The target is RsfS, a ribosomal silencing factor from Pseudomonadota that keeps the two ribosomal subunits from joining. The site combines a stretch of β-sheet with neighbouring helical and loop residues, and it presents aromatic and aliphatic side chains alongside several acidic ones.

Target sequence: MPPGEDGLYTLLMDNNALVQLIVDALDDVKGQDIRVYDTTDKTSAFERVIVVSGTSNRQTRALAISAARAVKTAGLPVHGIEGLETGEWVLVDCGSVIVHCMQPAVRDYYNLAELWGPTPMKRPAEPA

The binder is a nanobody (VHH), numbered sequentially along its chain, with this starting sequence: QLQLVESGGGLVQAGGSLRLSCTASGFTFVMGWFRQGPGKEREFVASIDYYGIYTYYADSVKGRFTISRDNAKNTLYLQMNSLKSEDTAVYYCAARAIPPLRPVVSEEDFSRWGKGTRVTVSS

In silico complex, binder last:
């Protein structure tokens, strides 16, 4: 249980603390290739993106559930989960932090690292 | 929860132009526009993914409407040119946080909906 002290609780609500809480939960389920992106300069809708891989739909779902459970257990809101039915790509919306749990092939195809990485996103070539 | 707010609707003469906007409160990989004319079922207008690579248009609006998005502002746009009376409708913004891994052109592909903005095209 976190202490009831306002300063410590405020620090636990910090994005870096929330990210670490989630990363630890993903590690507990053996999440692969965990990457954390600072998106504060790229959008106003959220501040961090975490991308992690599971090698099966079962593990990918378990990663998302573990992250959501950890956030809820810490007394913080989970605004939604999408993609549990297939387990190929599951998103957990933790407000300021968005978690993408993706099988490696889906992760490679959509290449979210290019979108959120240190290089500014460039528009791909227009489709035919 | 993800919220979608449309704006930019209004009265416009046939042949004119109008730009609709929709602001999202959270992450949306796919966004789109639907419309419902008087006495008609809601129909697909256009959709776009987060990268802007995959855009789809209903045949009735191809060449006249352009969907775009500004991800820094979390905002979707629909530029409507060469408007016709049959474009009169309530226009709805729709979104899905992750794609269904297939073309996104049906109501069932979207999980969240705005309340709509009215467009009236007069002759």
């Amino acid at each position: 249980m976190p202490p009831g002290e306002d300063g410590l609780y405020t620090l636990l609500m910090d994005n870096n603390a929330l990210v670490q809480l989630i990363v630890d939960a993903l590690d507990d389920v053996k999440g692969q290739d965990i990457r954390v992106y600072d998106t504060t300069d790229k959008t106003s809708a959220f501040e961090r993106v975490i991308v992690v891989s599971g090698t099966s739909n079962r593990q990918t779902r378990a990663l998302a559930i573990s992250a959501a459970r950890a956030v809820k257990t810490a007394g913080l809101p989970v605004h939604g989960i999408e993609g549990l039915e297939t387990g190929e790509w599951v998103l957990v919306d933790c407000g300021s932090v968005i978690v993408h749990c993706m099988q490696p092939a889906v992760r490679d195809y959509y290449n979210l690292a290019e979108l959120w990485g240190p290089t500014p996103m460039k528009r791909p070539a227009e489709p035919a | 929860q993800l919220q979608l707010v449309e704006s930019g609707g209004g009265l416009v003469q046939a042949g004119g132009s109008l730009r609709l906007s929709c602001t999202a409160s959270g992450f949306t990989f796919v966004m789109g526009w639907f419309r419902q004319g008087p006495g008609k079922e809601r129909e697909f207008v256009a959709s776009i993914d987060y990268y802007g690579i995959y855009t789809y248009y209903a045949d009735s609006v191809k060449g006249r409407f352009t969907i775009s998005r500004d991800n820094a502002k979390n905002t979707l746009y629909l530029q409507m040119n060469s408007l016709k009376s049959e474009d009169t409708a309530v226009y709805y913004c729709a979104a899905r946080a992750i794609p269904p891994l297939r073309p996104v052109v049906s109501e069932e592909d979207f999980s969240r909906w705005g309340k709509g903005t009215r467009v009236t095209v007069s002759s």

All structures and binding outcomes here come from computation, and none has been measured.

At the start, the binder's first variable loop, CDR1, places F27 among the target's F46, L91, I98, H100 and W116. CDR2 rests Y50 and Y51 against target L115, while CDR3 runs past target E82, W89 and Y110. Each round makes one or more replacements in the current lead, the best design so far, and is judged against it.

Round 1 tries Y54F in CDR2, which gives a predicted worse binder. The binder's Y54 has no lasting contact with the target, yet without its hydroxyl the nanobody can no longer be placed with confidence. The contacts do not explain this result, and the starting design remains the current lead.

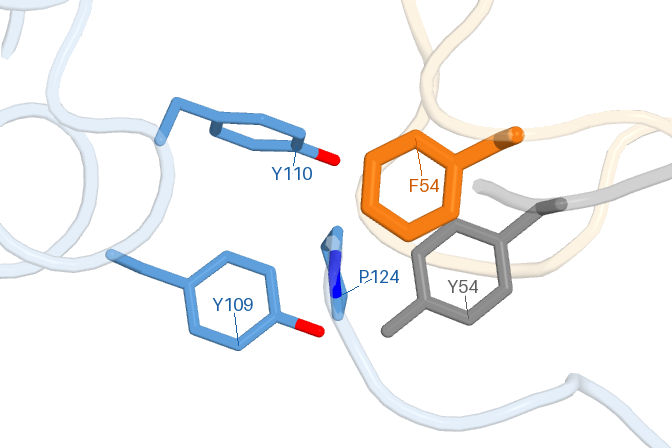
Y54F is shown with the old side chain in gray, the new one in orange, and target residues Y109, Y110 and P124 in blue. Throughout, dashed lines are the polar contacts of just the one model drawn; the text counts only contacts that most of the models share.

For round 2, let's talk about P99L in CDR3. It is predicted to hurt binding. The binder's P99 lies against target W89 and Y110, and the leucine variant has no reliable bound model. Proline rings sit well on aromatic faces and also restrain the backbone, so leucine may give up both fit and loop shape. Proline stays.

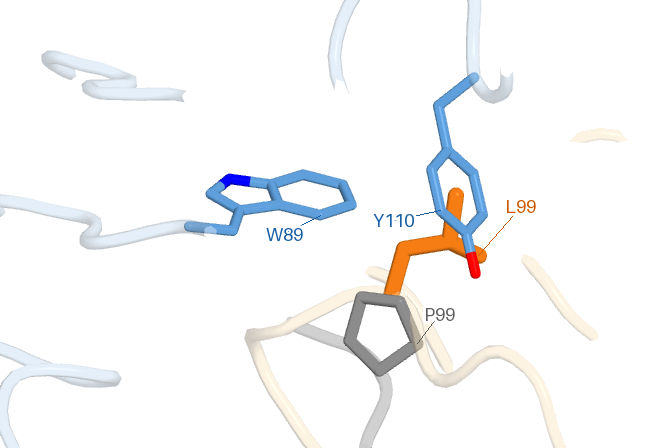
P99L is shown beside target W89 and Y110, with the variant laid onto the earlier design's pose.

Round 3 compares the binder replacement I98L with the current lead, and the computed outcome is negative for binding. The isoleucine touches target E82, W89 and L91, and its backbone hydrogen-bonds to E82. With leucine, the placement of the binder becomes uncertain. The two side chains are equal in size and similarly hydrophobic, which suggests that the position of the branch matters. Isoleucine is retained.

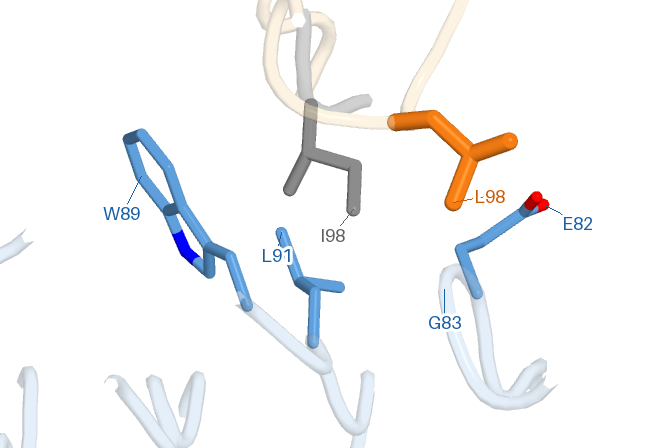
Binder I98L is shown with target E82, G83, W89 and L91.

Owing to A97D in round 4, the complex is expected to weaken. The binder's A97 fits against target E82 and L91 and makes a backbone hydrogen bond to E82. No dependable arrangement emerges with aspartate, plausibly because it brings a negative charge up to a glutamate and a hydrophobic leucine. The replacement is dropped.

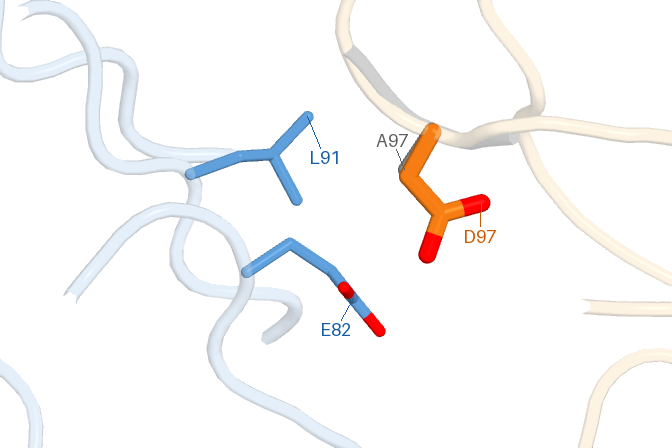
A97D is shown with target E82 and L91.

Round 5 brings Y50W, probably a worse binder according to the prediction. The binder's Y50 leans on L115 in a target helix, whereas the tryptophan variant cannot be positioned reliably. The larger double ring may be hard to accommodate there, and tyrosine is kept.

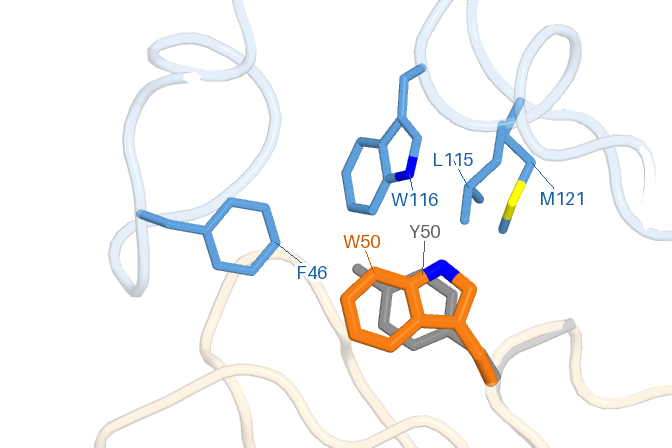
Y50W is shown with target F46, L115, W116 and M121, with the variant laid onto the earlier design's pose.

In round 6, consider P99T, which hurts modelled binding. Proline's contacts with target W89 and Y110 give way to an uncertain complex. Threonine is smaller and more polar than the leucine of round 2, so the shared problem may be the missing proline ring. The current lead is unchanged.

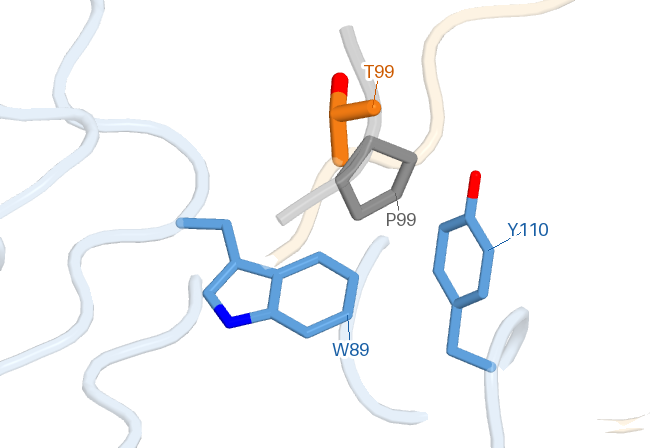
P99T is shown beside target W89 and Y110, with the variant overlaid on the earlier design's pose.

Round 7 sets Y54L against the current lead, and the computed outcome is positive for binding. Neither tyrosine nor leucine holds a steady contact with the target. Since phenylalanine fares worse here, removing the hydroxyl cannot be the whole explanation. A smaller aliphatic side chain may suit the shape of CDR2, although the contacts cannot confirm this. Y54L is carried forward.

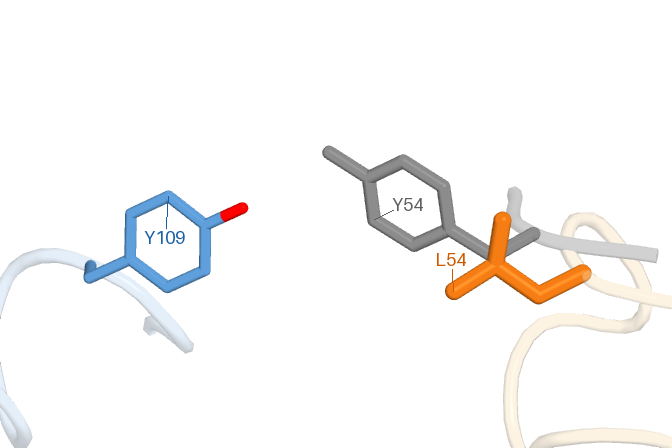
Y54L is shown with target Y109.

With I53G/R102P in round 8, the modelled complex strengthens. The binder's I53 touches target P124 in the starting design, but in the current lead neither I53 nor R102 engages the target consistently, and nor do their replacements. Glycine allows unusual backbone turns and proline limits motion, so the gain may come through the conformation of CDR2 or CDR3. Neither replacement can be credited alone, and both join the current lead.

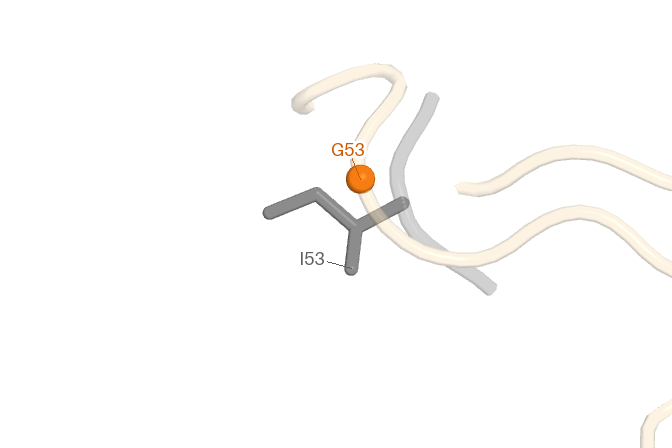
I53G is shown, with no target residue close enough to be drawn.

Round 9 tries A97R/I98E, a far worse binder in the prediction. Beforehand, the binder's A97 hydrogen-bonds through its backbone to target E82 and touches target L91, while the binder's I98 lies against target E82 and W89. Afterwards there is no trustworthy bound arrangement. Arginine may be too long for the space alanine fills, and glutamate may be repelled by target E82, but their effects cannot be separated. Both are discarded.

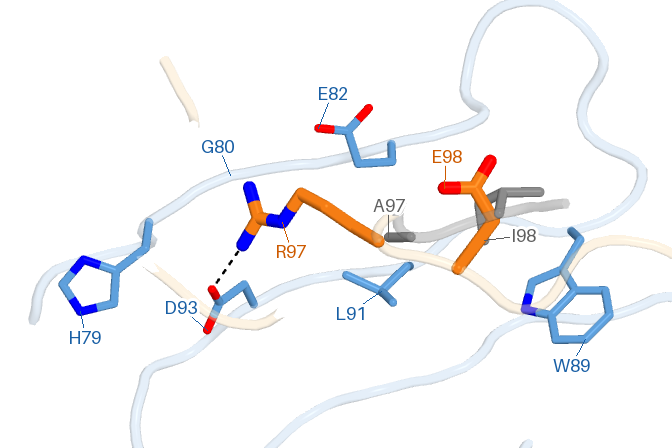
Binder A97R/I98E is shown with target H79, G80, E82, W89, L91 and D93.

Let's turn to F29T in round 10. It is predicted to hurt binding severely. The binder's F29, in CDR1, sits against target W89 and Y110. Threonine still reaches both, but the nanobody shifts. Binder F27 leaves target F46 and L91 and picks up target W89 and L112. Binder Q1 loses its backbone hydrogen bond with target H79, while binder S25 gains one to target T43.

A reasonable inference is that the phenyl ring both covers the target's aromatic side chains and holds CDR1 in place. A small polar residue can touch the same partners without doing either job. F29 is kept.

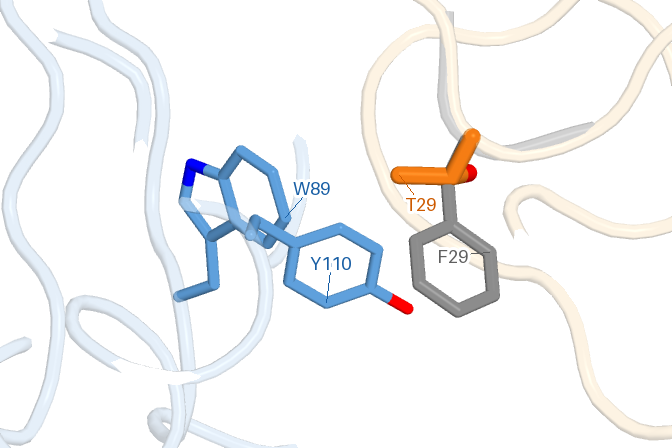
F29T is shown with target W89 and Y110, with the old binder laid onto the new pose.

Round 11 compares F27N/Y50H with the current lead, and the computed outcome is strongly negative. The binder's F27 nestles among target F46, L91, H100 and W116, and its Y50 covers target L115. The variant yields no convincing complex. Both replacements put smaller, more polar groups against largely hydrophobic surface, a likely cost, though the share of each is unknown. Neither is kept.

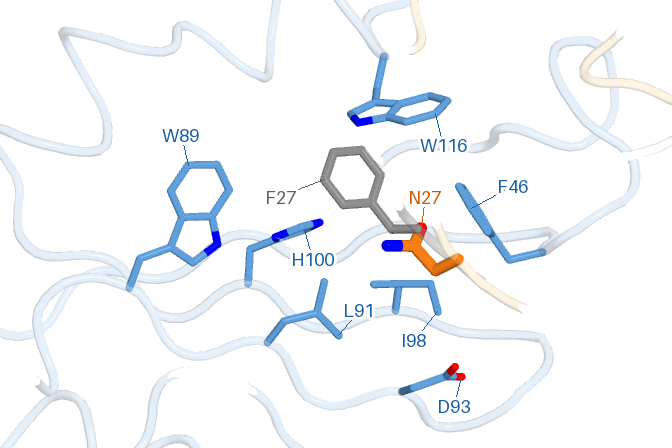
F27N is shown with target F46, W89, L91, D93, I98, H100 and W116.

Owing to G26S/Y50F in round 12, the complex is predicted to weaken. The binder's G26 only grazes target A45, F46, D93 and I98, and serine adds a hydrogen bond to D93. At binder position 50, phenylalanine meets target L115 as tyrosine does. Serine might strain a backbone suited to glycine, or the tyrosine hydroxyl might matter indirectly, but the contacts do not settle the cause. An added hydrogen bond is no guarantee of a better design, and the pair is set aside.

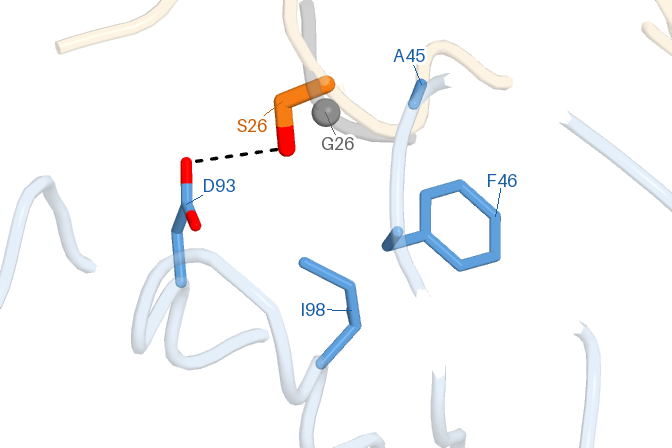
G26S is shown with target A45, F46, D93 and I98.

Round 13 brings L101P, which gives a predicted better binder. The binder's L101 touches target Y110 in the starting design but has no persistent target contact in the current lead, and proline makes none either. The replacement completes a run of prolines from binder position 99 to 103. This may stiffen CDR3 and steady the neighbouring residues that do meet the target, an inference from chemistry alone. L101P is carried forward.

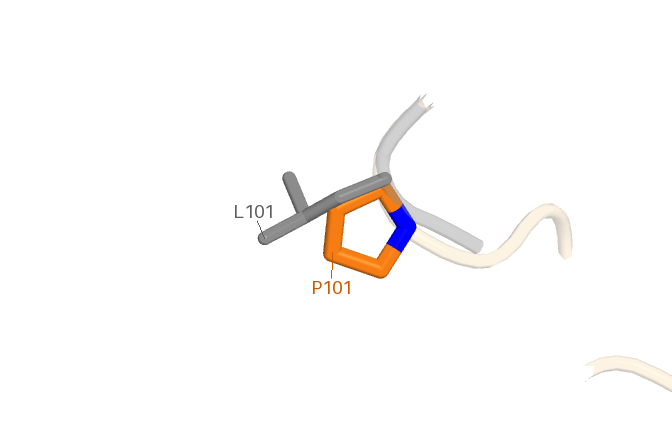
L101P is shown, with no target residue near enough to be drawn.

For round 14, let's talk about S111E, near the end of CDR3. It is expected to hurt binding. The binder's S111 hydrogen-bonds to target E82. Glutamate finds no stable partner on the target, and the nanobody adopts a different pose. Exchanging a hydrogen-bond donor for a negative charge beside a carboxylate is a plausible cause. Serine stays.

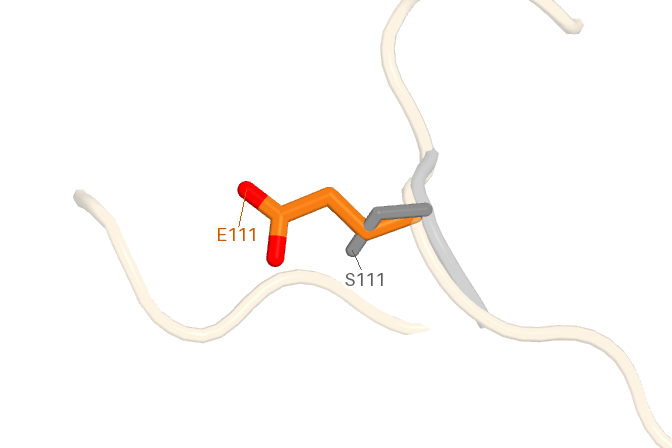
S111E is shown with the old binder laid onto the new pose, and no target residue is close enough to be drawn.

Round 15 sets R96N against the current lead, with a computed outcome that is negative for binding. The binder's R96 forms a salt bridge with E85 in a target loop, while asparagine makes no sustained contact. Being shorter and neutral, it presumably lacks both the reach and the charge for that pairing. Arginine is retained.

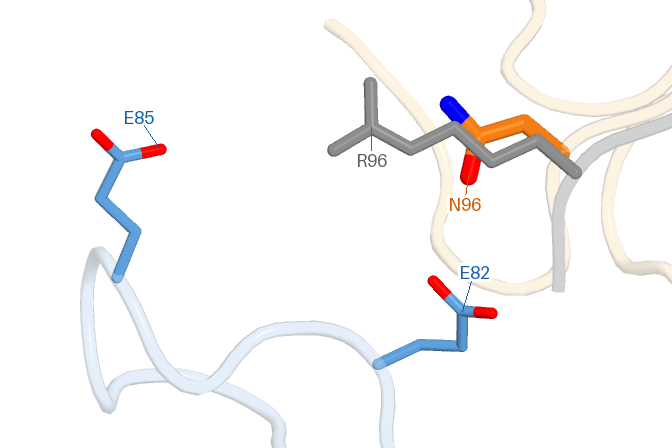
R96N is shown with target E82 and E85.

With P99Q in round 16, the modelled complex weakens greatly. Proline contacts both target W89 and Y110, but glutamine keeps only W89. Elsewhere, binder I98 loses its packing against target E82 and binder Q1 loses its backbone hydrogen bond to target H79, although binder F29 gains contact with target L112. Leucine, threonine and glutamine all fare worse at this position, which points to proline's compact ring and fixed backbone as the useful features. The current lead stands.

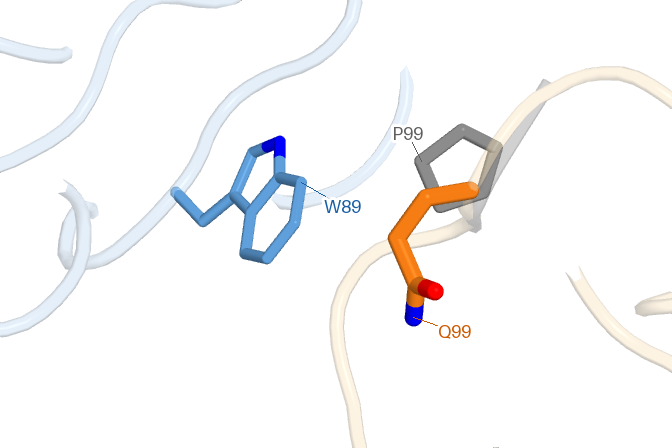
P99Q is shown with target W89, with the old binder laid onto the new pose.

Round 17 tries Y51F/I98L, a predicted worse binder. The binder's Y51 hydrogen-bonds to the backbone of target Y110 and touches target L115. Phenylalanine lies against both but cannot make that bond. Leucine at binder position 98 keeps isoleucine's target partners, E82, W89 and L91. However, binder A97 loses its backbone hydrogen bond to target E82 and its contact with target L91, and binder A72 loses a backbone hydrogen bond to target S44.

I98L alone is unfavorable in round 3, on an earlier design, so it may contribute here, as may the missing hydroxyl. Neither replacement is kept.

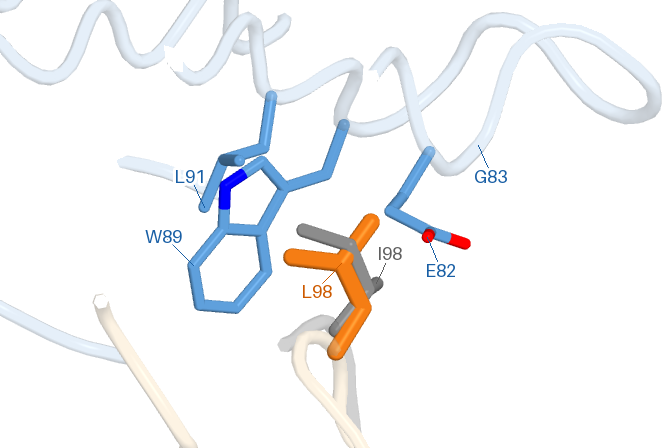
Binder I98L is shown among target E82, G83, W89 and L91.

The best design overall is the one from round 13, carrying I53G/Y54L/L101P/R102P: QLQLVESGGGLVQAGGSLRLSCTASGFTFVMGWFRQGPGKEREFVASIDYYGGLTYYADSVKGRFTISRDNAKNTLYLQMNSLKSEDTAVYYCAARAIPPPPPVVSEEDFSRWGKGTRVTVSS

It is predicted to bind far better than the starting design, and its interface is modelled with confidence. None of the four replaced residues makes a steady contact with the target, which suggests that the gains come from how the loops present the residues that do.

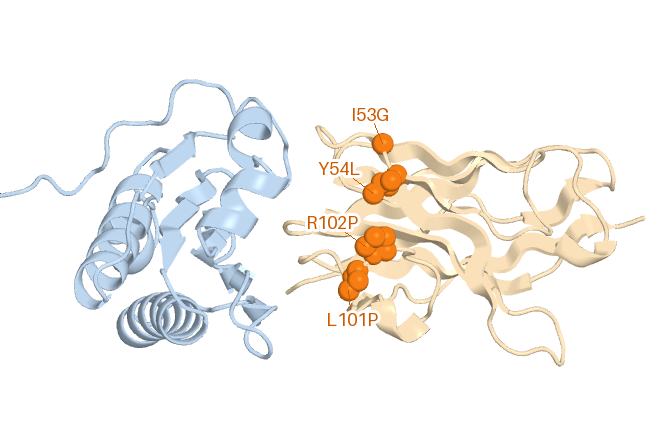
The whole final complex is shown with the target in pale blue, the binder in pale orange, and the side chains that differ from the start as orange spheres.

For this target, the predictions favor a binder that covers the hydrophobic part of the site with well-fitted rings. Binder F27 sits among target F46, L91, H100 and W116, and binder F29 and P99 share target W89 and Y110. Tyrosines at binder positions 50 and 51 cover target L115, with Y51 also bonding to the backbone of target Y110. Against the sheet, the favored binder residues are a small alanine at 97 and a β-branched isoleucine at 98.

Around that core, the predictions favor complementary partners for the target's acids. Binder R96 supplies a long, positive side chain for target E85, while binder S111 and the backbone of A97 hydrogen-bond to target E82. Backbone hydrogen bonds from binder Q1, N71 and A72 to target H79, T43 and S44, respectively, line the edges. Away from direct contact, the preferred binder has leucine at 54, proline at 101, and glycine at 53 together with proline at 102.

The predictions argue against placing negative charge near target E82, exchanging the binder's contacting aromatics for smaller polar residues, enlarging its Y50 to tryptophan, or giving up its P99. Even a change as mild as isoleucine to leucine at binder position 98 lowers predicted binding.